# Designing a minibinder against a phage DUF488 domain

This site asks a binder to cover tryptophan and methionine side chains while accommodating the lysines and asparagines around them. Burying nonpolar surface is generally favorable, but polar groups that lose their water need new partners. The target is a DUF488 domain-containing protein from an unclassified Caudoviricetes virus, and the binder has 69 residues. All structures and effects on binding here come from computation, not experiment.

Target sequence: MQLYTCQVTKPELPREIGVPFIDTSIKSGWSQLAPSWEMVMGHKNNDPYWTDERYAAVFNEMMRKSYELDPDFWEDLLTSETLCLGCWCKAGKFCHRLLLVDIIEAMCKERGIDFEYCGELK

Starting binder: NREKFERLERIMDAAYDRFPDDADLYEAVQDAIDEAGDNGENVYDAGIASVREYAERTGNRELLEILDQ

The predicted pose of the binder on its target:
Amino acid sequence: MQLYTCQVTKPELPREIGVPFIDTSIKSGWSQLAPSWEMVMGHKNNDPYWTDERYAAVFNEMMRKSYELDPDFWEDLLTSETLCLGCWCKAGKFCHRLLLVDIIEAMCKERGIDFEYCGELK
Amino acid sequence: NREKFERLERIMDAAYDRFPDDADLYEAVQDAIDEAGDNGENVYDAGIASVREYAERTGNRELLEILDQ
Repeated sequence: MQLYTCQVTKPELPREIGVPFIDTSIKSGWSQLAPSWEMVMGHKNNDPYWTDERYAAVFNEMMRKSYELDPDFWEDLLTSETLCLGCWCKAGKFCHRLLLVDIIEAMCKERGIDFEYCGELK
Repeated sequence: NREKFERLERIMDAAYDRFPDDADLYEAVQDAIDEAGDNGENVYDAGIASVREYAERTGNRELLEILDQ
């Protein structure tokens, strides 16, 4: 799999290179890939509870549960040769789409699927 | 903060249900939230204020009605 990331406001970028786009945002995207509104806003508000480390740990657990509830969605996702993950966050900000890159890399490795993160489309 | 979070959540849910394609709104709100967070300001207050500013600037009365609920 060759994986890209992008802002959902720039849908032309994956389209121009012929890469399928998947929205991972809470409301507009696929809920199987989304964080909770509470964790996103708490982290942006500098809530001491929502450190980067806790955000990542909570999100990883949420994605583990997401797989248990809908394994067919995840297995279909992992069959993609190319894929672009989108969310609303600006490029370079801490964002769950980058945590998804790490999760998908680990899942590909477990299955013997070649994986490359090709970077943020800009 | 819990009351402000819940109010902003209701506003954004209602806005998305009525105006799902208004990307400028959601970008404006995100920018205001990120700037407030970077400045150590309250992001819920900034989010609510940004929806109001956007609604006034664009003349969107339905967004103003959502804010007053």

Substitutions always refer to the binder, and each design is built on and compared with the running best, initially the starting sequence.

## Around the target's Trp37–Asn45 helix

Ile33 to Phe, in helix 2, is predicted to impair binding. The ring meets target Met41 and Lys44 just as Ile did, while binder Gln30 loses its hydrogen bond to the target's Trp88 backbone. The extra bulk may disturb its neighbors without reaching anything new.

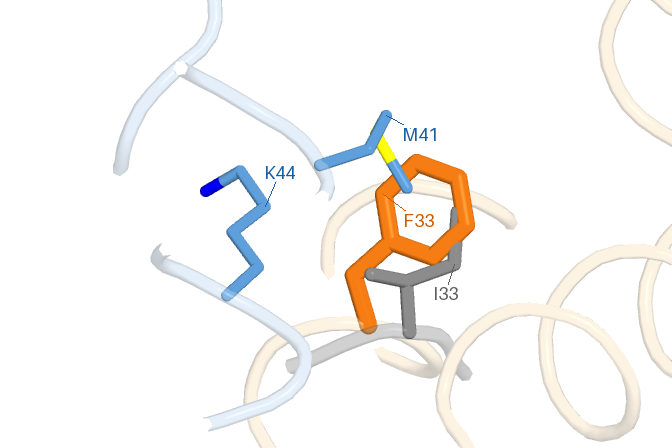
Ile33 to Phe beside target Met41 and Lys44, with the old side chain gray, the new one orange and target residues blue. Throughout, dashed lines are the polar contacts of just the one model drawn; the text counts only contacts that most of the models share.

For Glu9 to Met in helix 1 with Val43 to Arg in helix 3, the predicted effect is strongly negative. Glu9 had rested against target Trp37, and Val43 against target Met41 and Asn45. No reliable binding arrangement emerges, so the new contacts are unknown.

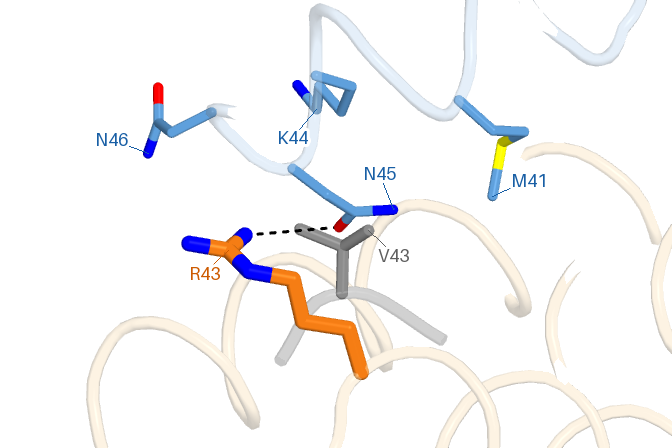
Val43 to Arg, with target Met41, Lys44, Asn45 and Asn46.

Combining Asp13 to Asn and Tyr16 to Phe in helix 1 with Glu27 to Ala in helix 2 is predicted to improve binding. Asp13 only grazed target Lys27; Asn lies against it and hydrogen-bonds to target Trp37. Phe16 adds Trp37 to its contacts with target Lys27 and Ser28, while position 27 remains peripheral. Better engagement of the indole may explain the gain, though no substitution is isolated. This becomes the running best.

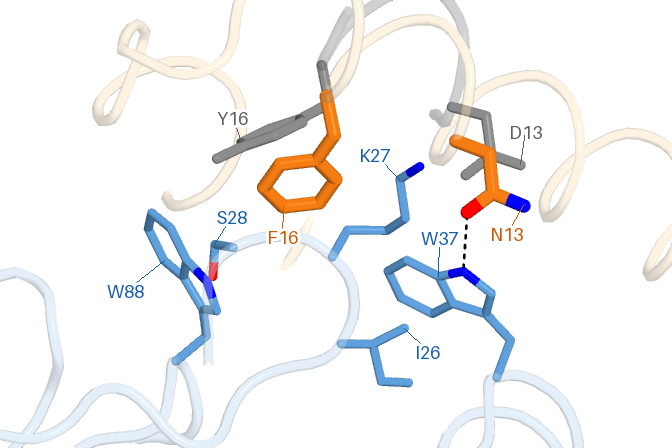
Tyr16 to Phe and Asp13 to Asn, with target Ile26, Lys27, Ser28, Trp37 and Trp88.

Gly37 to Ala and Asp38 to Ser in helix 2, plus Tyr44 to Trp in helix 3, are predicted to impair binding severely. The original residues supplied a backbone hydrogen bond to target Asn46, a salt bridge to target Lys93, and cover for target Met41 and Asn45, respectively. The variant cannot be placed with confidence, leaving the cause open.

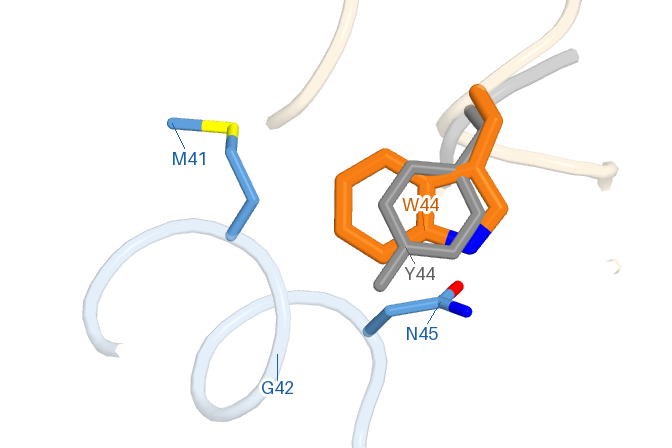
Tyr44 to Trp, with target Met41, Gly42 and Asn45.

Met12 to Arg, in helix 1, has a strongly negative predicted effect. Arg still touches target Trp37, but binder Asn13 and Phe16 lose their contacts with that ring, and binder Leu8 leaves target Met41. A charged group probably fits poorly in this nonpolar cluster.

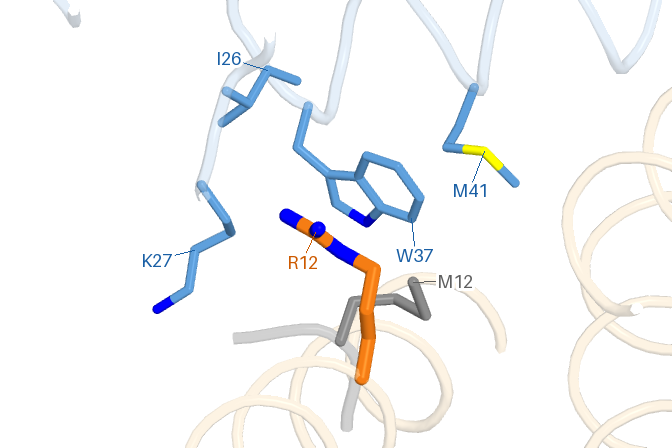
Met12 to Arg, with target Ile26, Lys27, Trp37 and Met41.

With Gln30 to Met in helix 2, binding is predicted to improve. Gln lay against target Trp88, whereas Met reaches target Trp37 and Met41. Binder Tyr26 also gains a hydrogen bond to the target's Ile26 backbone. A flexible, nonpolar chain plausibly suits these surroundings better than an amide, and Met30 joins the running best.

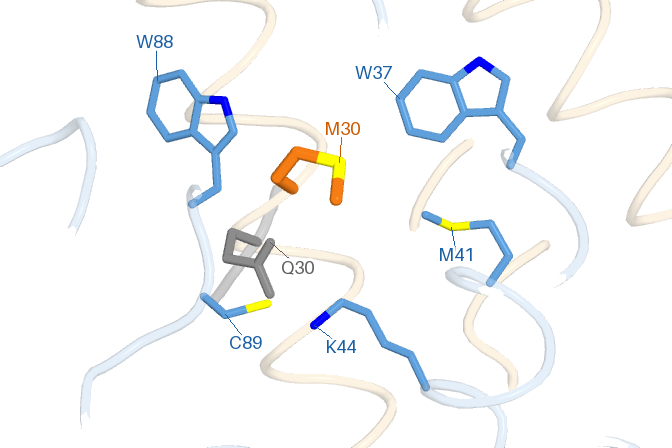
Gln30 to Met, with target Trp37, Met41, Lys44, Trp88 and Cys89.

## The Asn45 edge and the target's loops

Lengthening a loop residue, Asn42 to Gln, is predicted to impair binding sharply. Both amides merely brush target Asn45, and the losses elsewhere, including binder Met12's contact with target Met41, do not clearly explain so large an effect.

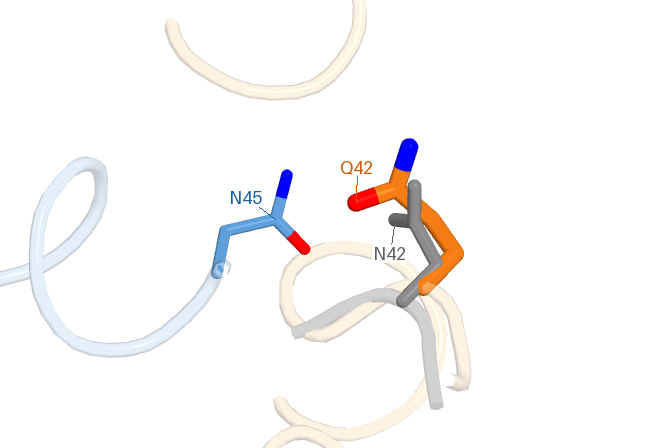
Asn42 to Gln beside target Asn45.

The predicted effect of Ile11 to Val with Phe16 to Ile, both in helix 1, is positive. Position 11 has no lasting target contact before or after. Ile16 keeps Phe's partners, target Lys27 and Trp37, and adds target Ser28 and Trp88. Binder Ala23 and Met30 also reach target Val8 and Cys89, respectively. The smaller, branched residue may let the binder settle against these loops, although Val11 could contribute indirectly. Both substitutions carry forward.

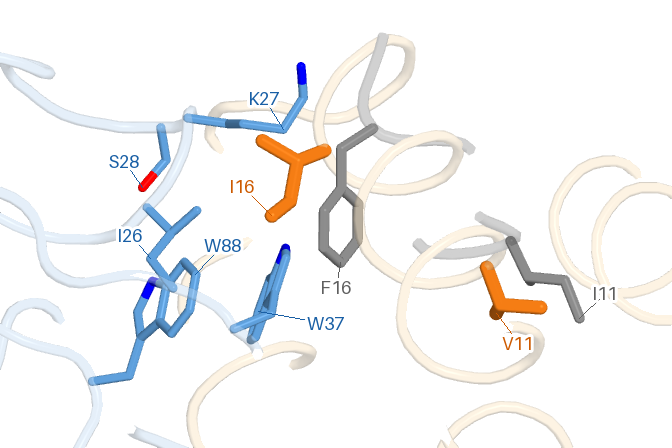
Phe16 to Ile and Ile11 to Val, with target Ile26, Lys27, Ser28, Trp37 and Trp88.

Asp34 to Gln in helix 2, paired with Val43 to Tyr, is predicted to impair binding greatly. The salt bridge from position 34 to target Lys44 becomes a neutral hydrogen bond. Tyr43 hydrogen-bonds to the target's Met41 backbone but gives up Val's backbone bond to target Asn45. The new contacts at binder positions 16, 23 and 30 from the previous design also thin out, so either lost charge or added bulk could be responsible.

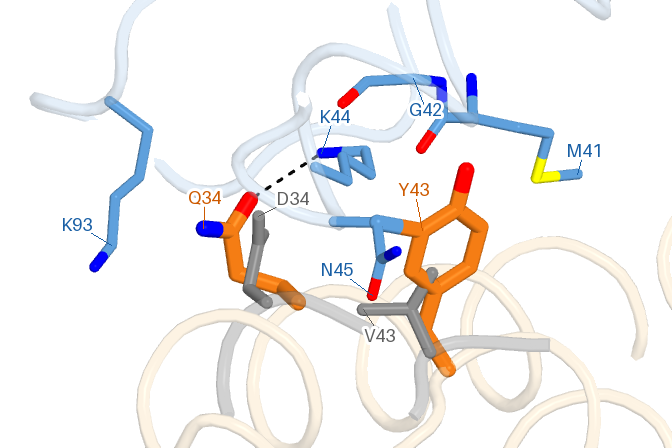
Val43 to Tyr and Asp34 to Gln, with target Met41, Gly42, Lys44, Asn45 and Lys93.

## The Met41 patch and nearby lysines

Phe5 to Leu and Leu8 to Ile in helix 1, together with Ile33 to Ala, give a negative predicted effect. Phe5 spanned target Trp37, Glu38 and Met41, while Leu reaches only Glu38. Ile8 pulls back from target Met41, and Ala33 from target Lys44. Together they probably leave the target helix less well covered.

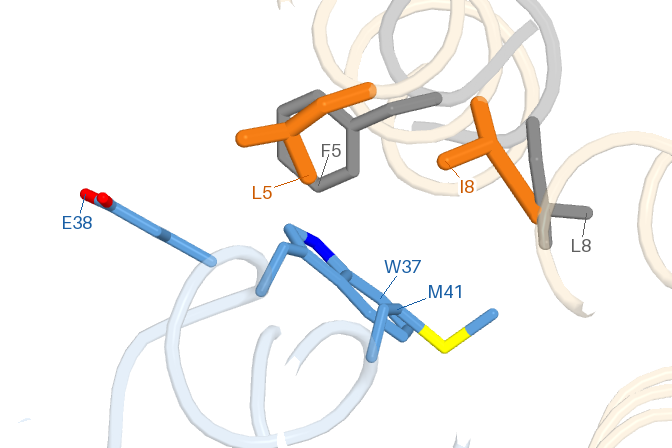
Phe5 to Leu and Leu8 to Ile, with target Trp37, Glu38 and Met41.

Binding is predicted to suffer badly from Asp31 to Val in helix 2. Asp formed a salt bridge with target Lys90, whereas Val makes no persistent target contact. The lost charge pair is the likely cause, perhaps compounded by valine's modest helix propensity.

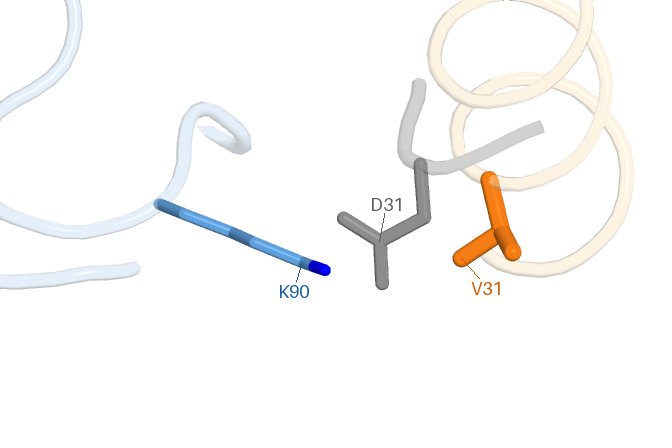
Asp31 to Val beside target Lys90.

For Leu8 to Phe with Val43 to Asp, the predicted effect is very negative. Phe8 still meets target Met41, but Asp43 loses hold of target Asn45. The binder shifts, drawing its Phe5 away from target Trp37 and Glu38. Either the larger ring or the new charge might drive that movement.

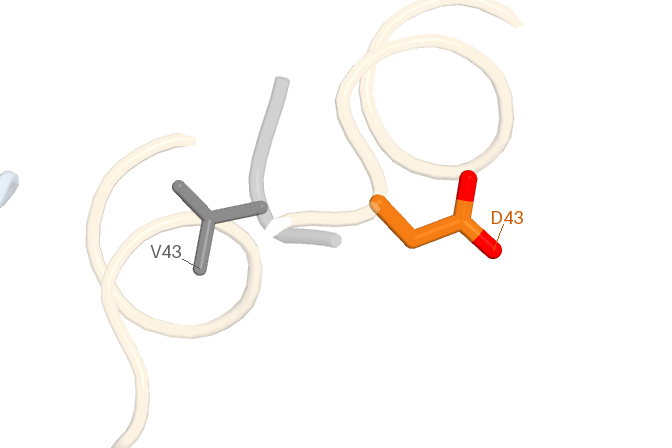
Val43 to Asp, with the old binder overlaid on the new pose and no target residue near enough to draw.

Met12 to Gln is predicted to impair binding heavily. Gln stays against target Trp37, yet binder Leu8 leaves target Met41, as it did with Arg12. Because a neutral amide also fares poorly, the problem seems to be polarity rather than charge alone.

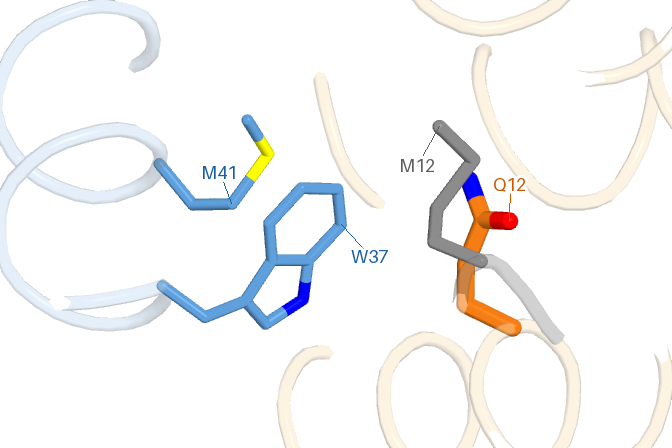
Met12 to Gln, with target Trp37 and Met41.

Ile33 to Leu is predicted to improve binding. Both isomers lie against target Lys44, and binder Asp38 actually loses its salt bridge to target Lys93, so the contacts do not explain the gain. Leucine's shape or greater helix propensity may help. This is the new running best.

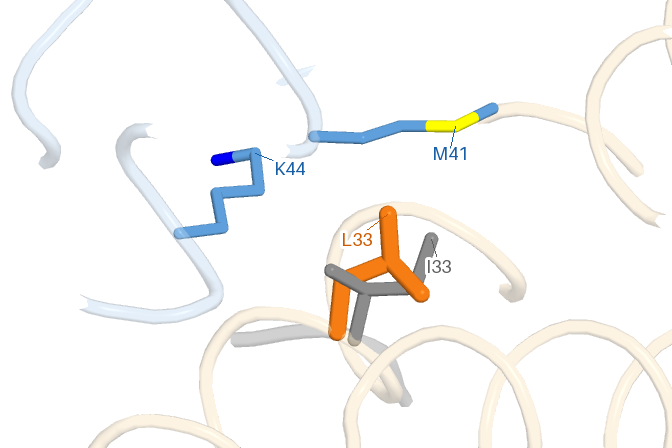
Ile33 to Leu, with target Met41 and Lys44.

## The Val8 loop and the interface rim

Glu9 to Tyr, Ala23 to Phe in helix 2, and Glu41 to Thr in a loop have a strongly negative predicted effect. Tyr9 keeps the contact with target Trp37, and position 41 still only skims target Asn45. Ala23 had nestled against target Val8 and Thr9, whereas Phe just grazes target Asp23 and Ser28. Binder Ile16 also loses target Ser28 and Trp88. The Phe ring may be too large here, though it is not tested alone.

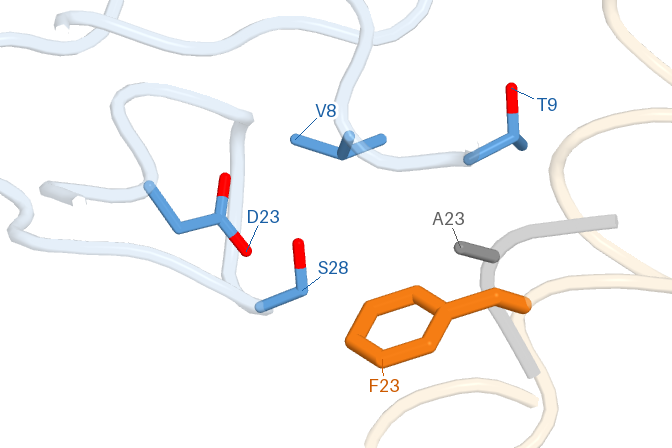
Ala23 to Phe, with target Val8, Thr9, Asp23 and Ser28.

Glu9 to Arg and Asp17 to Asn in helix 1, combined with Asp38 to Phe, are predicted to impair binding drastically. Glu9 had touched target Trp37, Asp17 had paired with target Lys27, and Asp38 lay near target Lys93. No dependable complex is modelled, but removing these acids could weaken attraction to a lysine-rich site.

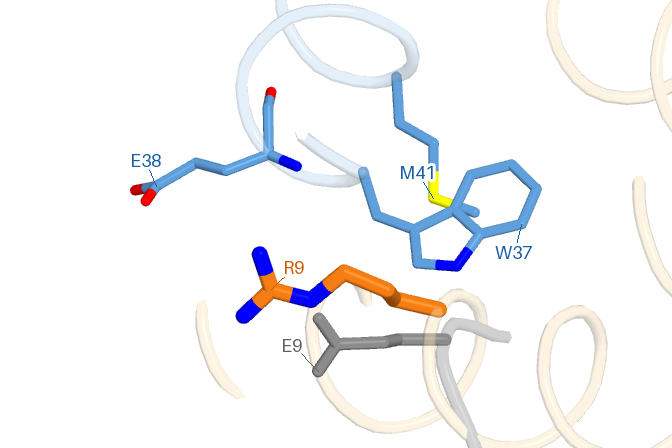
Glu9 to Arg, with the variant overlaid on the earlier design's pose beside target Trp37, Glu38 and Met41.

## What this target wants

The best design overall carries Ile11 to Val, Asp13 to Asn, Tyr16 to Ile, Glu27 to Ala, Gln30 to Met and Ile33 to Leu. Its interface is modelled with confidence, and it is predicted to bind far better than the start.

Final binder: NREKFERLERVMNAAIDRFPDDADLYAAVMDALDEAGDNGENVYDAGIASVREYAERTGNRELLEILDQ

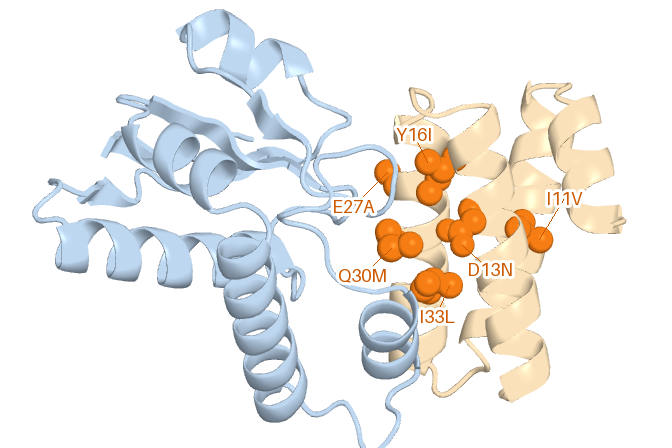
The final complex, with the target pale blue, the binder pale orange and side chains that differ from the start as orange spheres.

The predictions favor nonpolar cover for the target's Trp37, Met41 and Trp88, supplied by binder Phe5, Leu8, Met12, Ile16, Tyr26, Met30 and Tyr44. Met30 ends up against target Trp88 and Cys89, and binder Asn13 provides a hydrogen bond to Trp37. Leu is preferred at position 33, and small residues appear to suit positions 23 and 43.

Around that core, they favor binder Asp17, Asp31 and Asp34 paired with target Lys27, Lys90 and Lys44, respectively, along with backbone hydrogen bonds from binder Gly37 to target Asn46 and binder Val43 to target Asn45. The evidence is clearest for Asp31, while the bridge from Asp38 appears dispensable.

Single substitutions argue against Arg or Gln at position 12, Val at 31, Phe at 33 and Gln at 42. Bulky or charged residues at 43, a ring at 23 and replacements of Glu9 are also disfavored, but that evidence comes only from combined substitutions.